The binder covers a largely helical surface of its target, where leucine, isoleucine and other nonpolar side chains lie among charged ones. The target is a Clostridium protein, or possibly one domain of it, annotated as "No significant y". All structures and effects described here are predicted; none is measured.

Target sequence: MEDKQLKINRDNMELSYQIEKLKSKLNLSADIAKAIDEELLKLNLHENENLDDIAEKIMTVRDGLRDLADFMRENK

Starting minibinder, 93 residues: QSALVVKTLKEALRDLKLNREIFREVAKQPGFVEKMKKKREEVEAELKKAEEEGASKREIRRLKRRVRFLSYGSPAEFERKFKEFIEEVERRL

Predicted complex (target, then binder):
């Protein structure tokens, strides 16, 4: 009984650590993506439809990853 | 200029490739599929509200793409689609 409870506690601590590590990496990536978004807004991407489409797709995936990271932070 | 935009997009792509590794850890979490579905429903509500409020065409397009991204049904399908996405972008850049 005591060994089983200790294993459960250790597993919970390890999971929490991995979640916080993941959140930190995603927050850093989101900061970089925000800086990229700001730079792209200064540029006239509408004149190059191919680059505009690529930029929108990259931002879409980044937003999806941020959505999942936010959800992980809100749920235990 | 176009060269600066391409450089910036390549940096963003490199960042997303790093996030692929992070995403693999997220996909291992219990209830990943359910969490994706719940988040998709939240973004769908944001999209509907944005359409009702007359948001810009660019914002509407981005929200629609977010819904599509969150619509993959399994971690394996998501990983395959992510790989295909990266390969497509690299080819076009």
């Amino acid at each position: 009984m005591e060994d089983k409870q200790l294993k459960i506690n250790r597993d919970n601590m390890e999971l929490s650590y991995q979640i916080e590590k993941l959140k930190s990496k995603l927050n850093l990536s989101a900061d970089i993506a925000k800086a990229i978004d700001e730079e792209l807004l200064k540029l006239n991407l509408h004149e190059n439809e191919n680059l505009d489409d690529i930029a929108e797709k990259i931002m879409t995936v980044r937003d999806g990853l941020r959505d999942l990271a936010d959800f992980m932070r809100e749920n235990k | 200029q176009s060269a600066l935009v391409v450089k910036t997009l390549k940096e963003a792509l490199r960042d997303l490739k790093l996030n692929r590794e992070i995403f693999r850890e997220v996909a291992k979490q219990p209830g990943f599929v359910e969490k994706m579905k719940k988040k998709r429903e939240e973004v769908e509500a944001e999209l509907k509200k944005a359409e009702e409020e007359g948001a810009s065409k660019r914002e509407i397009r981005r929200l629609k793409r977010r819904v599509r991204f969150l619509s993959y049904g399994s971690p394996a399908e998501f990983e395959r689609k992510f790989k295909e996405f990266i390969e497509e972008v690299e080819r076009r850049l």

Substitutions always refer to the binder. Each design is compared with the parent sequence, the best one up to that point, and its substitutions are carried forward only where stated.

Design 1 introduces V26I/F78I/F85V into the starting sequence, which has no reliable bound structure from which to read contacts. Predicted affinity increases, and this design becomes the parent sequence. I26 in helix 1 rests against target L68 and M72, and V85 in helix 4 against target K57 and I58, while I78 makes no lasting contact. A better nonpolar fit is plausible, but the three contributions cannot be separated.

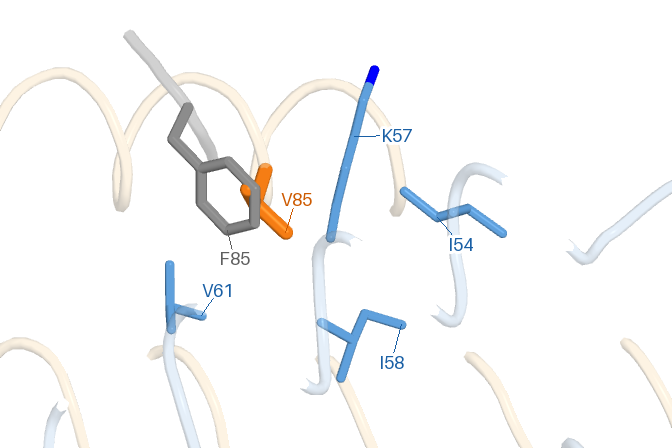
F85V beside target I54, K57, I58 and V61, with the old side chain gray, the new one orange and target residues blue. The close-ups each come from a single predicted structure, whose polar contacts are dashed; some don't hold up in repeat predictions, and the text doesn't count them.

Design 2, T8I, replaces a helix 1 threonine lying against target E39, L40 and L43. Modelled binding shows a loss relative to the parent sequence. Isoleucine meets the same residues, while a hydrogen bond from binder R68 to target T60 disappears. The local contacts do not explain the loss.

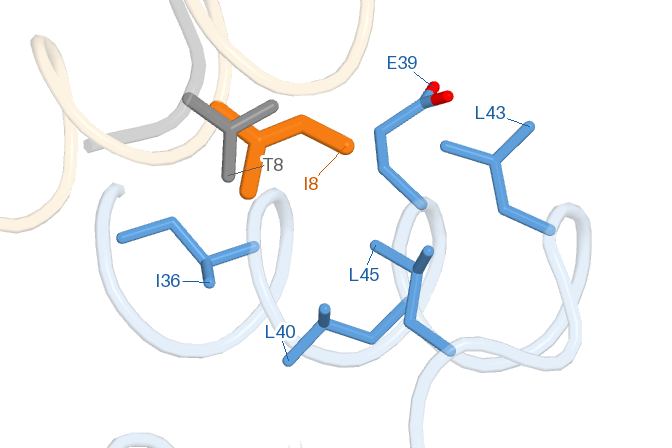
T8I with target I36, E39, L40, L43 and L45.

Design 3, E11L, changes a helix 1 glutamate that only grazes target I36. In a word, the prediction is better, and the substitution is kept. L11 packs against target A35, and a nonpolar side chain probably suits this patch more than a carboxylate does. Elsewhere, binder R14 reaches target I32, binder I26 reaches target F71, and binder K39 forms a salt bridge with target D67.

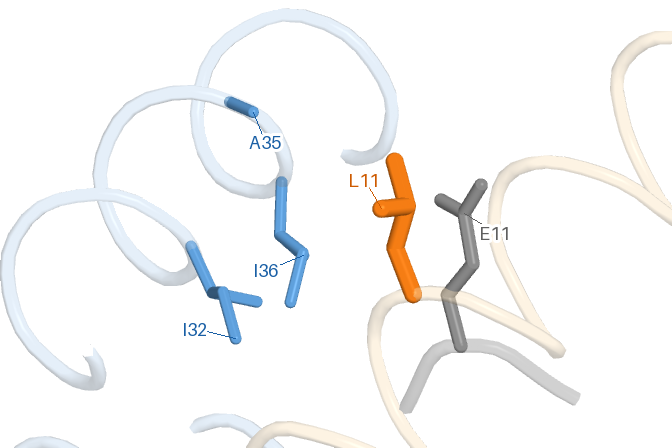
E11L with target I32, A35 and I36.

Design 4, R58A, shortens a helix 3 arginine that has no persistent contact with the target. With alanine swapped in, the binder is predicted to be weaker. A58 makes no steady contact either, so the interface offers no explanation.

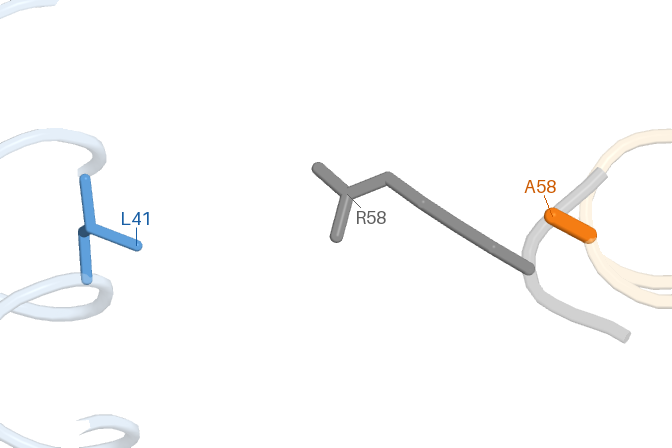
R58A with target L41.

Design 5, R66H, replaces a helix 3 arginine that forms a salt bridge with target D67. Computed affinity decreases relative to the parent sequence. H66 touches target D63 and hydrogen-bonds to D67, while binder I26 and Q29 lose target F71. The shorter, mostly neutral histidine is probably a poorer partner for this acidic patch.

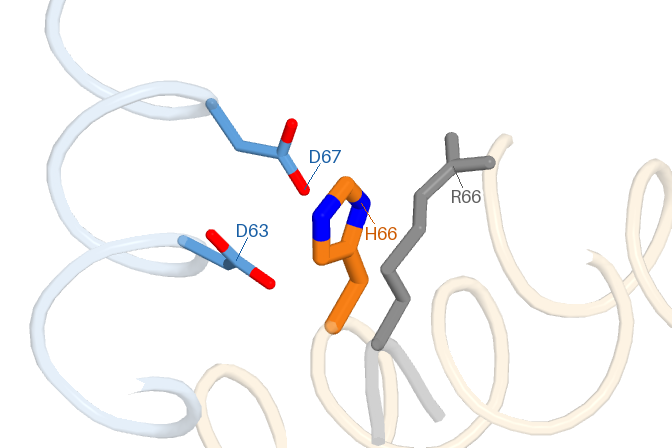
R66H with target D63 and D67.

Design 6 is R62Q/R68H/R92G. In helix 3, binder R62 pairs with target D63, and R68 with target E56 and T60; in helix 4, R92 hydrogen-bonds to the backbone of target N50 and lies against I54. The result is a large predicted loss of binding, with no dependable placement of the binder. Removing these polar links together may be responsible, and glycine may also loosen the helix end.

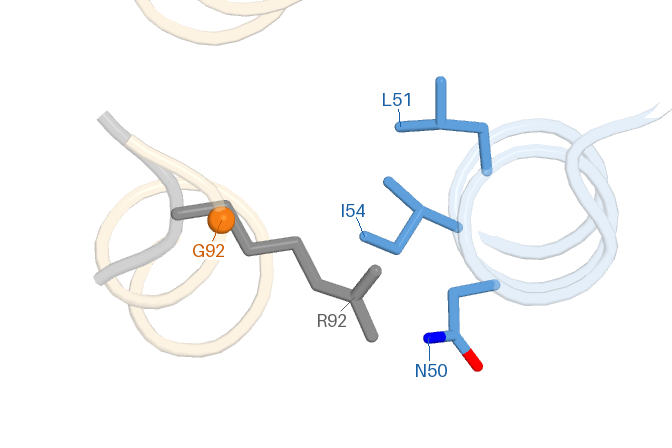
R92G with target N50, L51 and I54.

Design 7 is L4W/F23I/V89Y, where L4 touches target L43, F23 touches target L68, and V89 touches target I54 and I58. The predicted effect is best summed up as neutral. W4 adds target H46, I23 keeps target L68, and Y89 keeps only target I54. Gains and losses elsewhere, including loss of the binder K39 salt bridge, may cancel out.

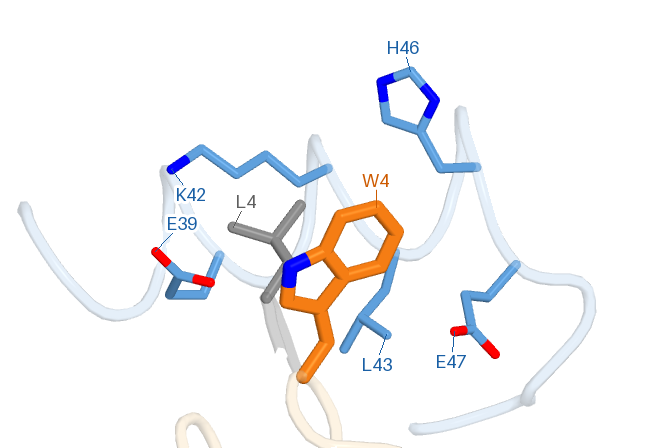
L4W with target E39, K42, L43, H46 and E47.

Design 8 is A12S/L16F/R62K. In helix 1, A12 sits against target I58 and L16 brushes target I58 and V61, while binder R62 pairs with target D63. With these swapped in, predicted binding ends up far weaker, and no reliable complex emerges. A hydroxyl or a bulky ring may fit poorly near target I58, although the lysine could also contribute.

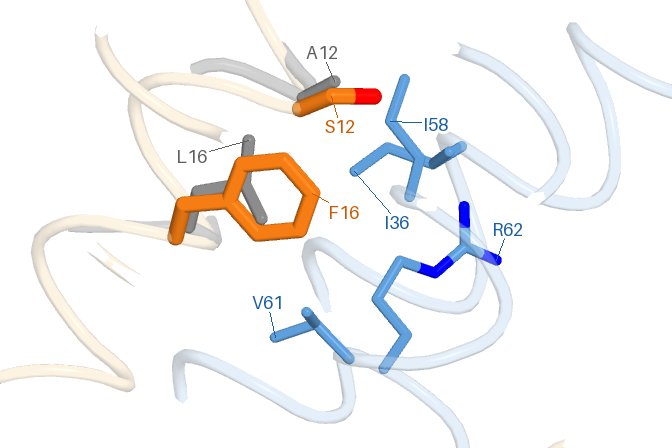
L16F and A12S with target I36, I58, V61 and R62.

Design 9 is L11H/Q29L/R62Y. L11 contacts target A35, the loop residue Q29 contacts target F71 and N75, and binder R62 pairs with target D63. Predicted affinity falls below that of the parent sequence. H11 touches target I36 instead of A35, L29 moves to target M72, and Y62 meets target D63 without a salt bridge. Loss of either the A35 contact or the charge pair could account for the decline.

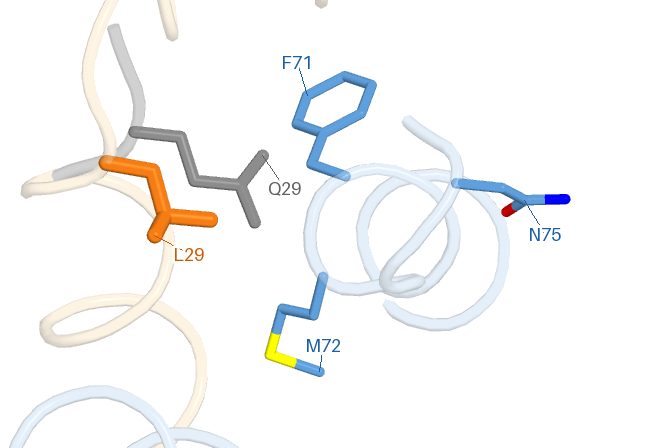
Q29L with target F71, M72 and N75.

Design 10 is F32L/R61E/R65M. F32 in helix 2 lies against target L68 and F71; in helix 3, R61 skims target E56, and R65 spans target M59 and T60 while pairing with E56 and D63. Computed binding registers a loss. L32 retains only target F71, M65 only target T60, and E61 has no steady partner. Reduced packing and less positive charge near an acidic surface are both plausible causes.

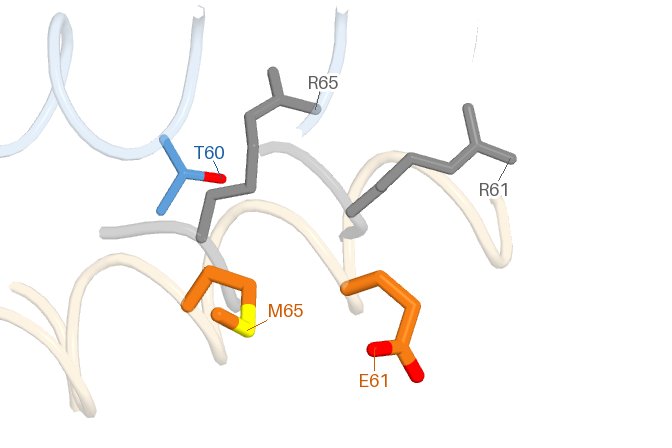
R65M and R61E with target T60, the old binder overlaid on the new pose.

Design 11, D15E, lengthens a helix 1 aspartate that hydrogen-bonds to target S29 and touches I32 and I36. The predicted verdict is better, and E15 joins the parent sequence. Glutamate gives up the hydrogen bond but packs against target I32, A33 and I36 and forms a salt bridge with target R62. Its extra methylene probably brings the carboxylate within reach of that arginine.

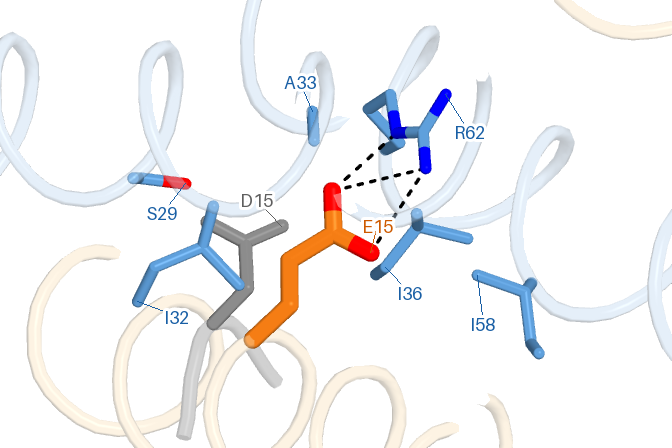
D15E with target S29, I32, A33, I36, I58 and R62.

Design 12 is E15D/R65A/F82Y. E15 pairs with target R62, R65 pairs with target E56 and D63, and F82 in helix 4 rests on target V61. These exchanges leave a much weaker binder in the prediction. D15 returns to target S29, A65 hardly reaches target T60, and Y82 adds a hydrogen bond to the backbone of target V61. The lost salt bridge at position 15 probably contributes, given design 11, but need not explain the whole drop.

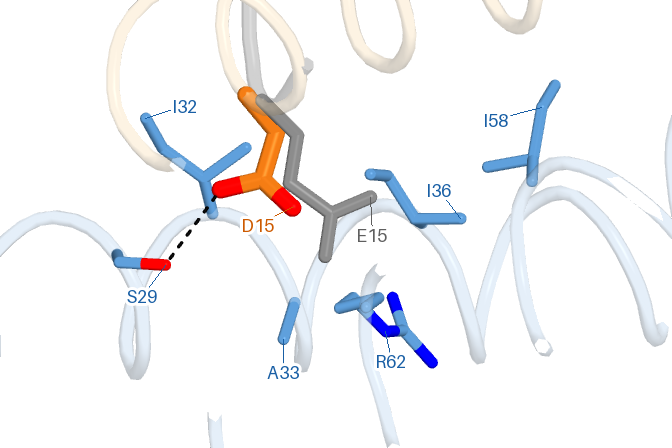
E15D with target S29, I32, A33, I36, I58 and R62.

Design 13, L11I, alters the leucine that now covers target A35 and I36. Modelled affinity decreases sharply. I11 touches only target I36, and the salt bridge from binder K7 to target E39 is lost. Like glutamate and histidine here, isoleucine misses A35, suggesting that leucine's shape matters as well as its nonpolar character.

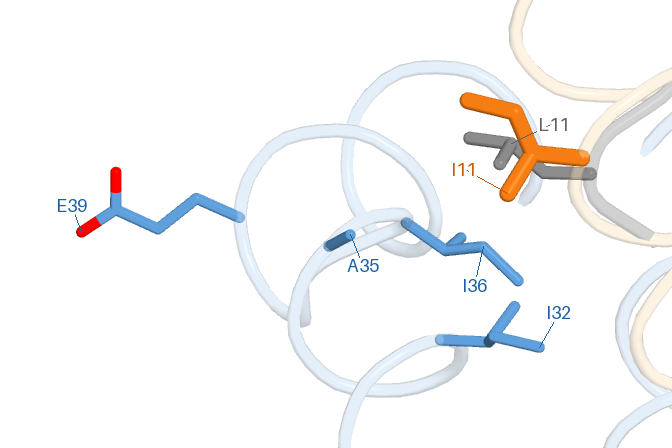
L11I with target I32, A35, I36 and E39.

Design 14 is Q29M/K39R/R58A. Q29 now only grazes target F71 and M72, K39 in helix 2 pairs with target D67 and D70 and touches F71, and R58 has no steady partner. Predicted binding is at parity with the parent sequence. M29 meets target L15, Q18 and I19, R39 keeps target D67 and F71, and A58 stays unengaged. The earlier cost of R58A is either offset or absent in this background.

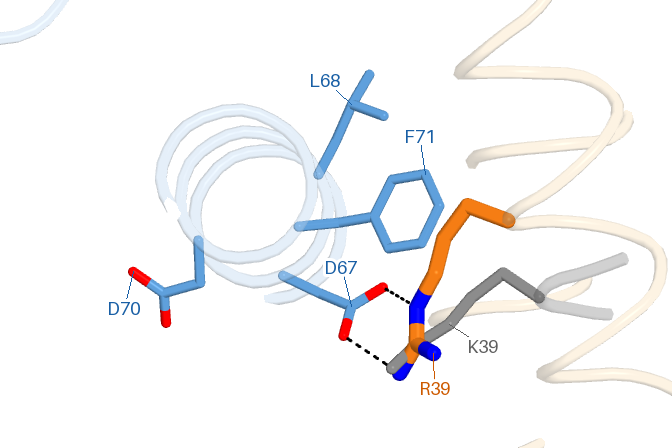
K39R with target D67, L68, D70 and F71.

Design 15 is Q29N/R62H/R65S. Q29 lightly touches target F71 and M72, binder R62 pairs with target D63, and R65 with target E56 and D63. In a word, the computed effect is neutral. N29 contacts target M72, H62 hydrogen-bonds to target D63, and S65 just reaches target T60. Neither arginine appears indispensable, which cautions against blaming them alone for earlier losses.

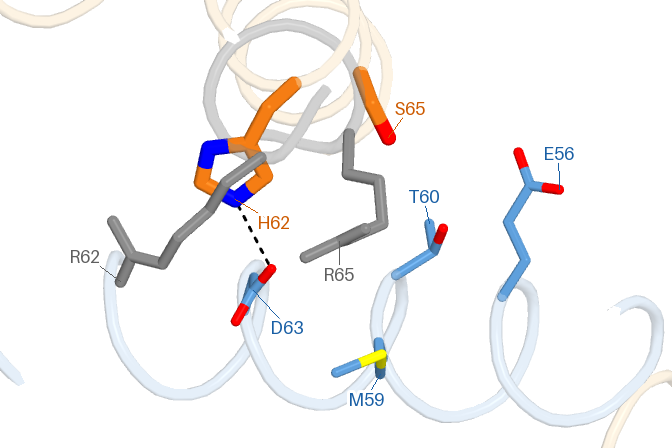
R65S and R62H with target E56, M59, T60 and D63.

Design 16 makes Q29M alone, at the loop position bordering target F71 and M72. With methionine swapped in, the binder is expected to bind much like the parent sequence. M29 packs against both residues, while binder I22 loses target L22. Methionine's different placement in design 14 suggests that this position has no strongly preferred site.

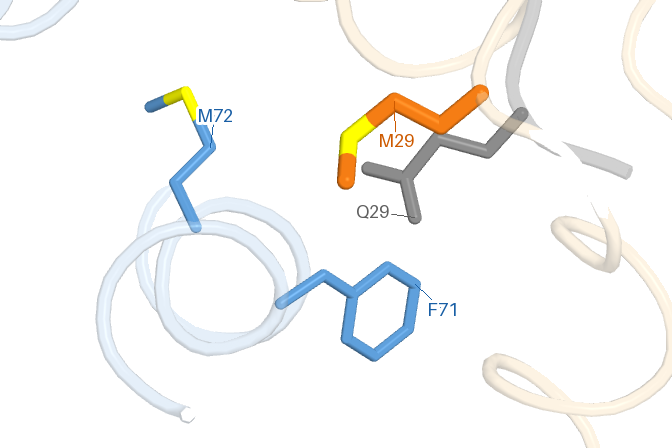
Q29M with target F71 and M72.

Design 17, V33E, replaces a helix 2 valine with no stable target contact. Predicted affinity is maintained. Glutamate likewise stays clear of the target, which probably explains why its charge is tolerated.

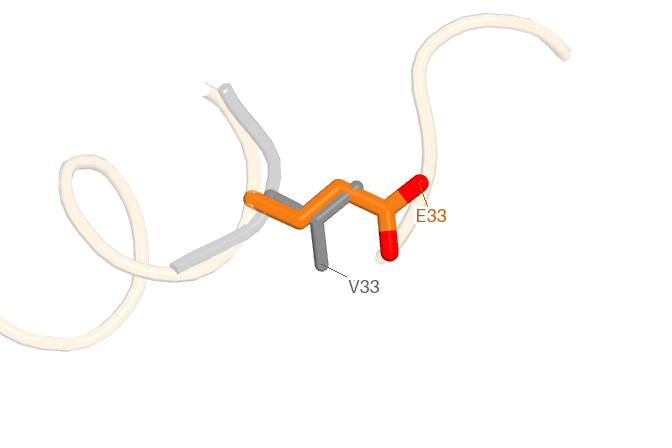
V33E, with no target residue near enough to be drawn.

Design 18, E25P, changes a helix 1 glutamate lying against target L22. The modelled result is a loss of binding. Proline keeps that contact, so the contacts give no reason; its lack of a backbone amide hydrogen may disturb the helix.

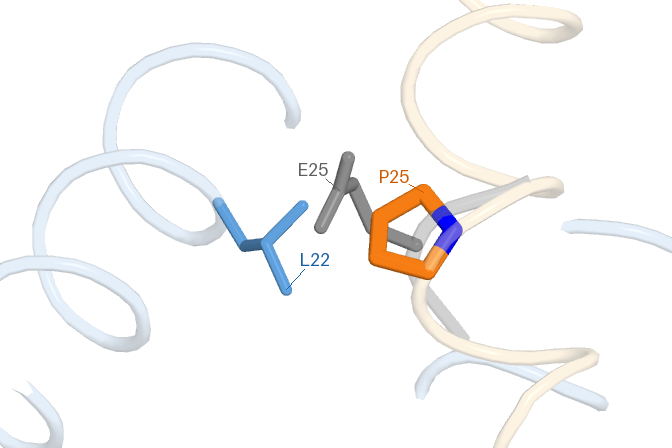
E25P with target L22.

Design 19 is T8I/K39R/R68E. T8 touches target E39, L40, L43 and L51, K39 engages target D67, D70 and F71, and R68 bonds to target E56 and T60. The prediction comes out better, and all three are kept. I8 retains its neighbors except L51, R39 holds target D67 and F71, and E68 simply rests on target T60. Near the N-terminus, binder S2 and V5 gain target E47, and L4 gains target E39, so helix 1 may seat more favorably. T8I alone was unfavorable in an earlier parent sequence, and no single substitution can be credited.

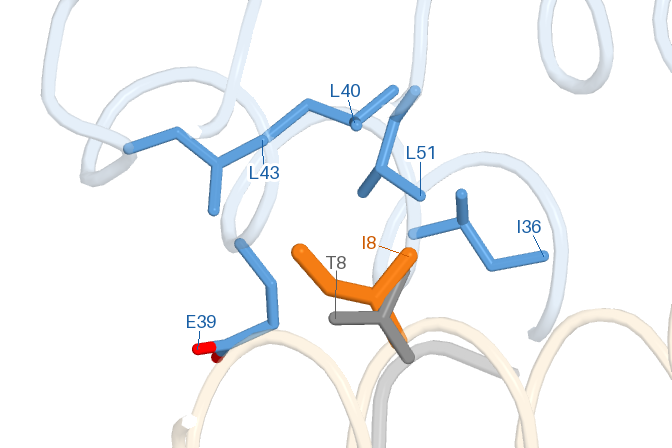
T8I with target I36, E39, L40, L43 and L51.

Design 19 is the best overall, with a confidently modelled interface and far better predicted binding than the start. It carries T8I/E11L/D15E/V26I/K39R/R68E/F78I/F85V.

Final sequence: QSALVVKILKLALRELKLNREIFREIAKQPGFVEKMKKRREEVEAELKKAEEEGASKREIRRLKRRVEFLSYGSPAEIERKFKEVIEEVERRL

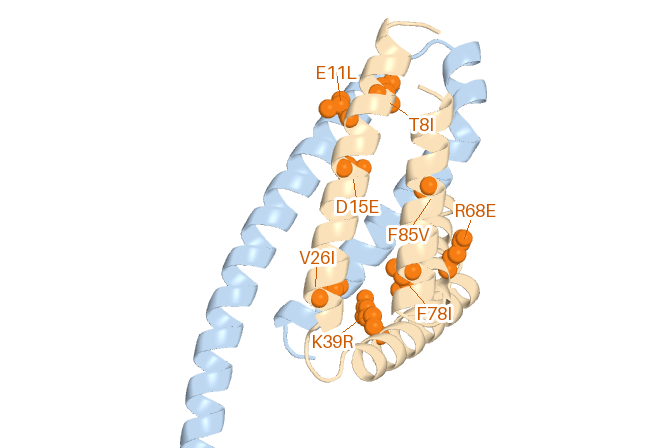
The final complex, with the target pale blue, the binder pale orange and side chains that differ from the start as orange spheres.

The predictions favor a binder whose helix 1 runs along the target's nonpolar surface. The clearest preferences, each supported by a single substitution, are leucine at 11 against target A35 and I36, glutamate at 15 reaching target R62, and arginine over histidine at 66 in helix 3, opposite target D67. Nonpolar binder residues supply much of the remaining interface: 4 and 8 near target L43, 26 and 32 on target L68 and M72, 69 and 82 on target V61 and L65, and 16, 85 and 89 around target I54 and I58. Either lysine or arginine at binder position 39 pairs with target D67, while positions 29 and 33 tolerate the single changes tried.

The predictions disfavor isoleucine at 11, proline at 25 and, on its own, alanine at 58. Less certainly, because the evidence comes from combined substitutions, they disfavor added polarity at 12 with added bulk at 16, and the joint removal of binder arginines 62, 68 and 92. Individual salt bridges to target E56 and D63 can be given up in some combinations, so their predicted value depends on the rest of the sequence.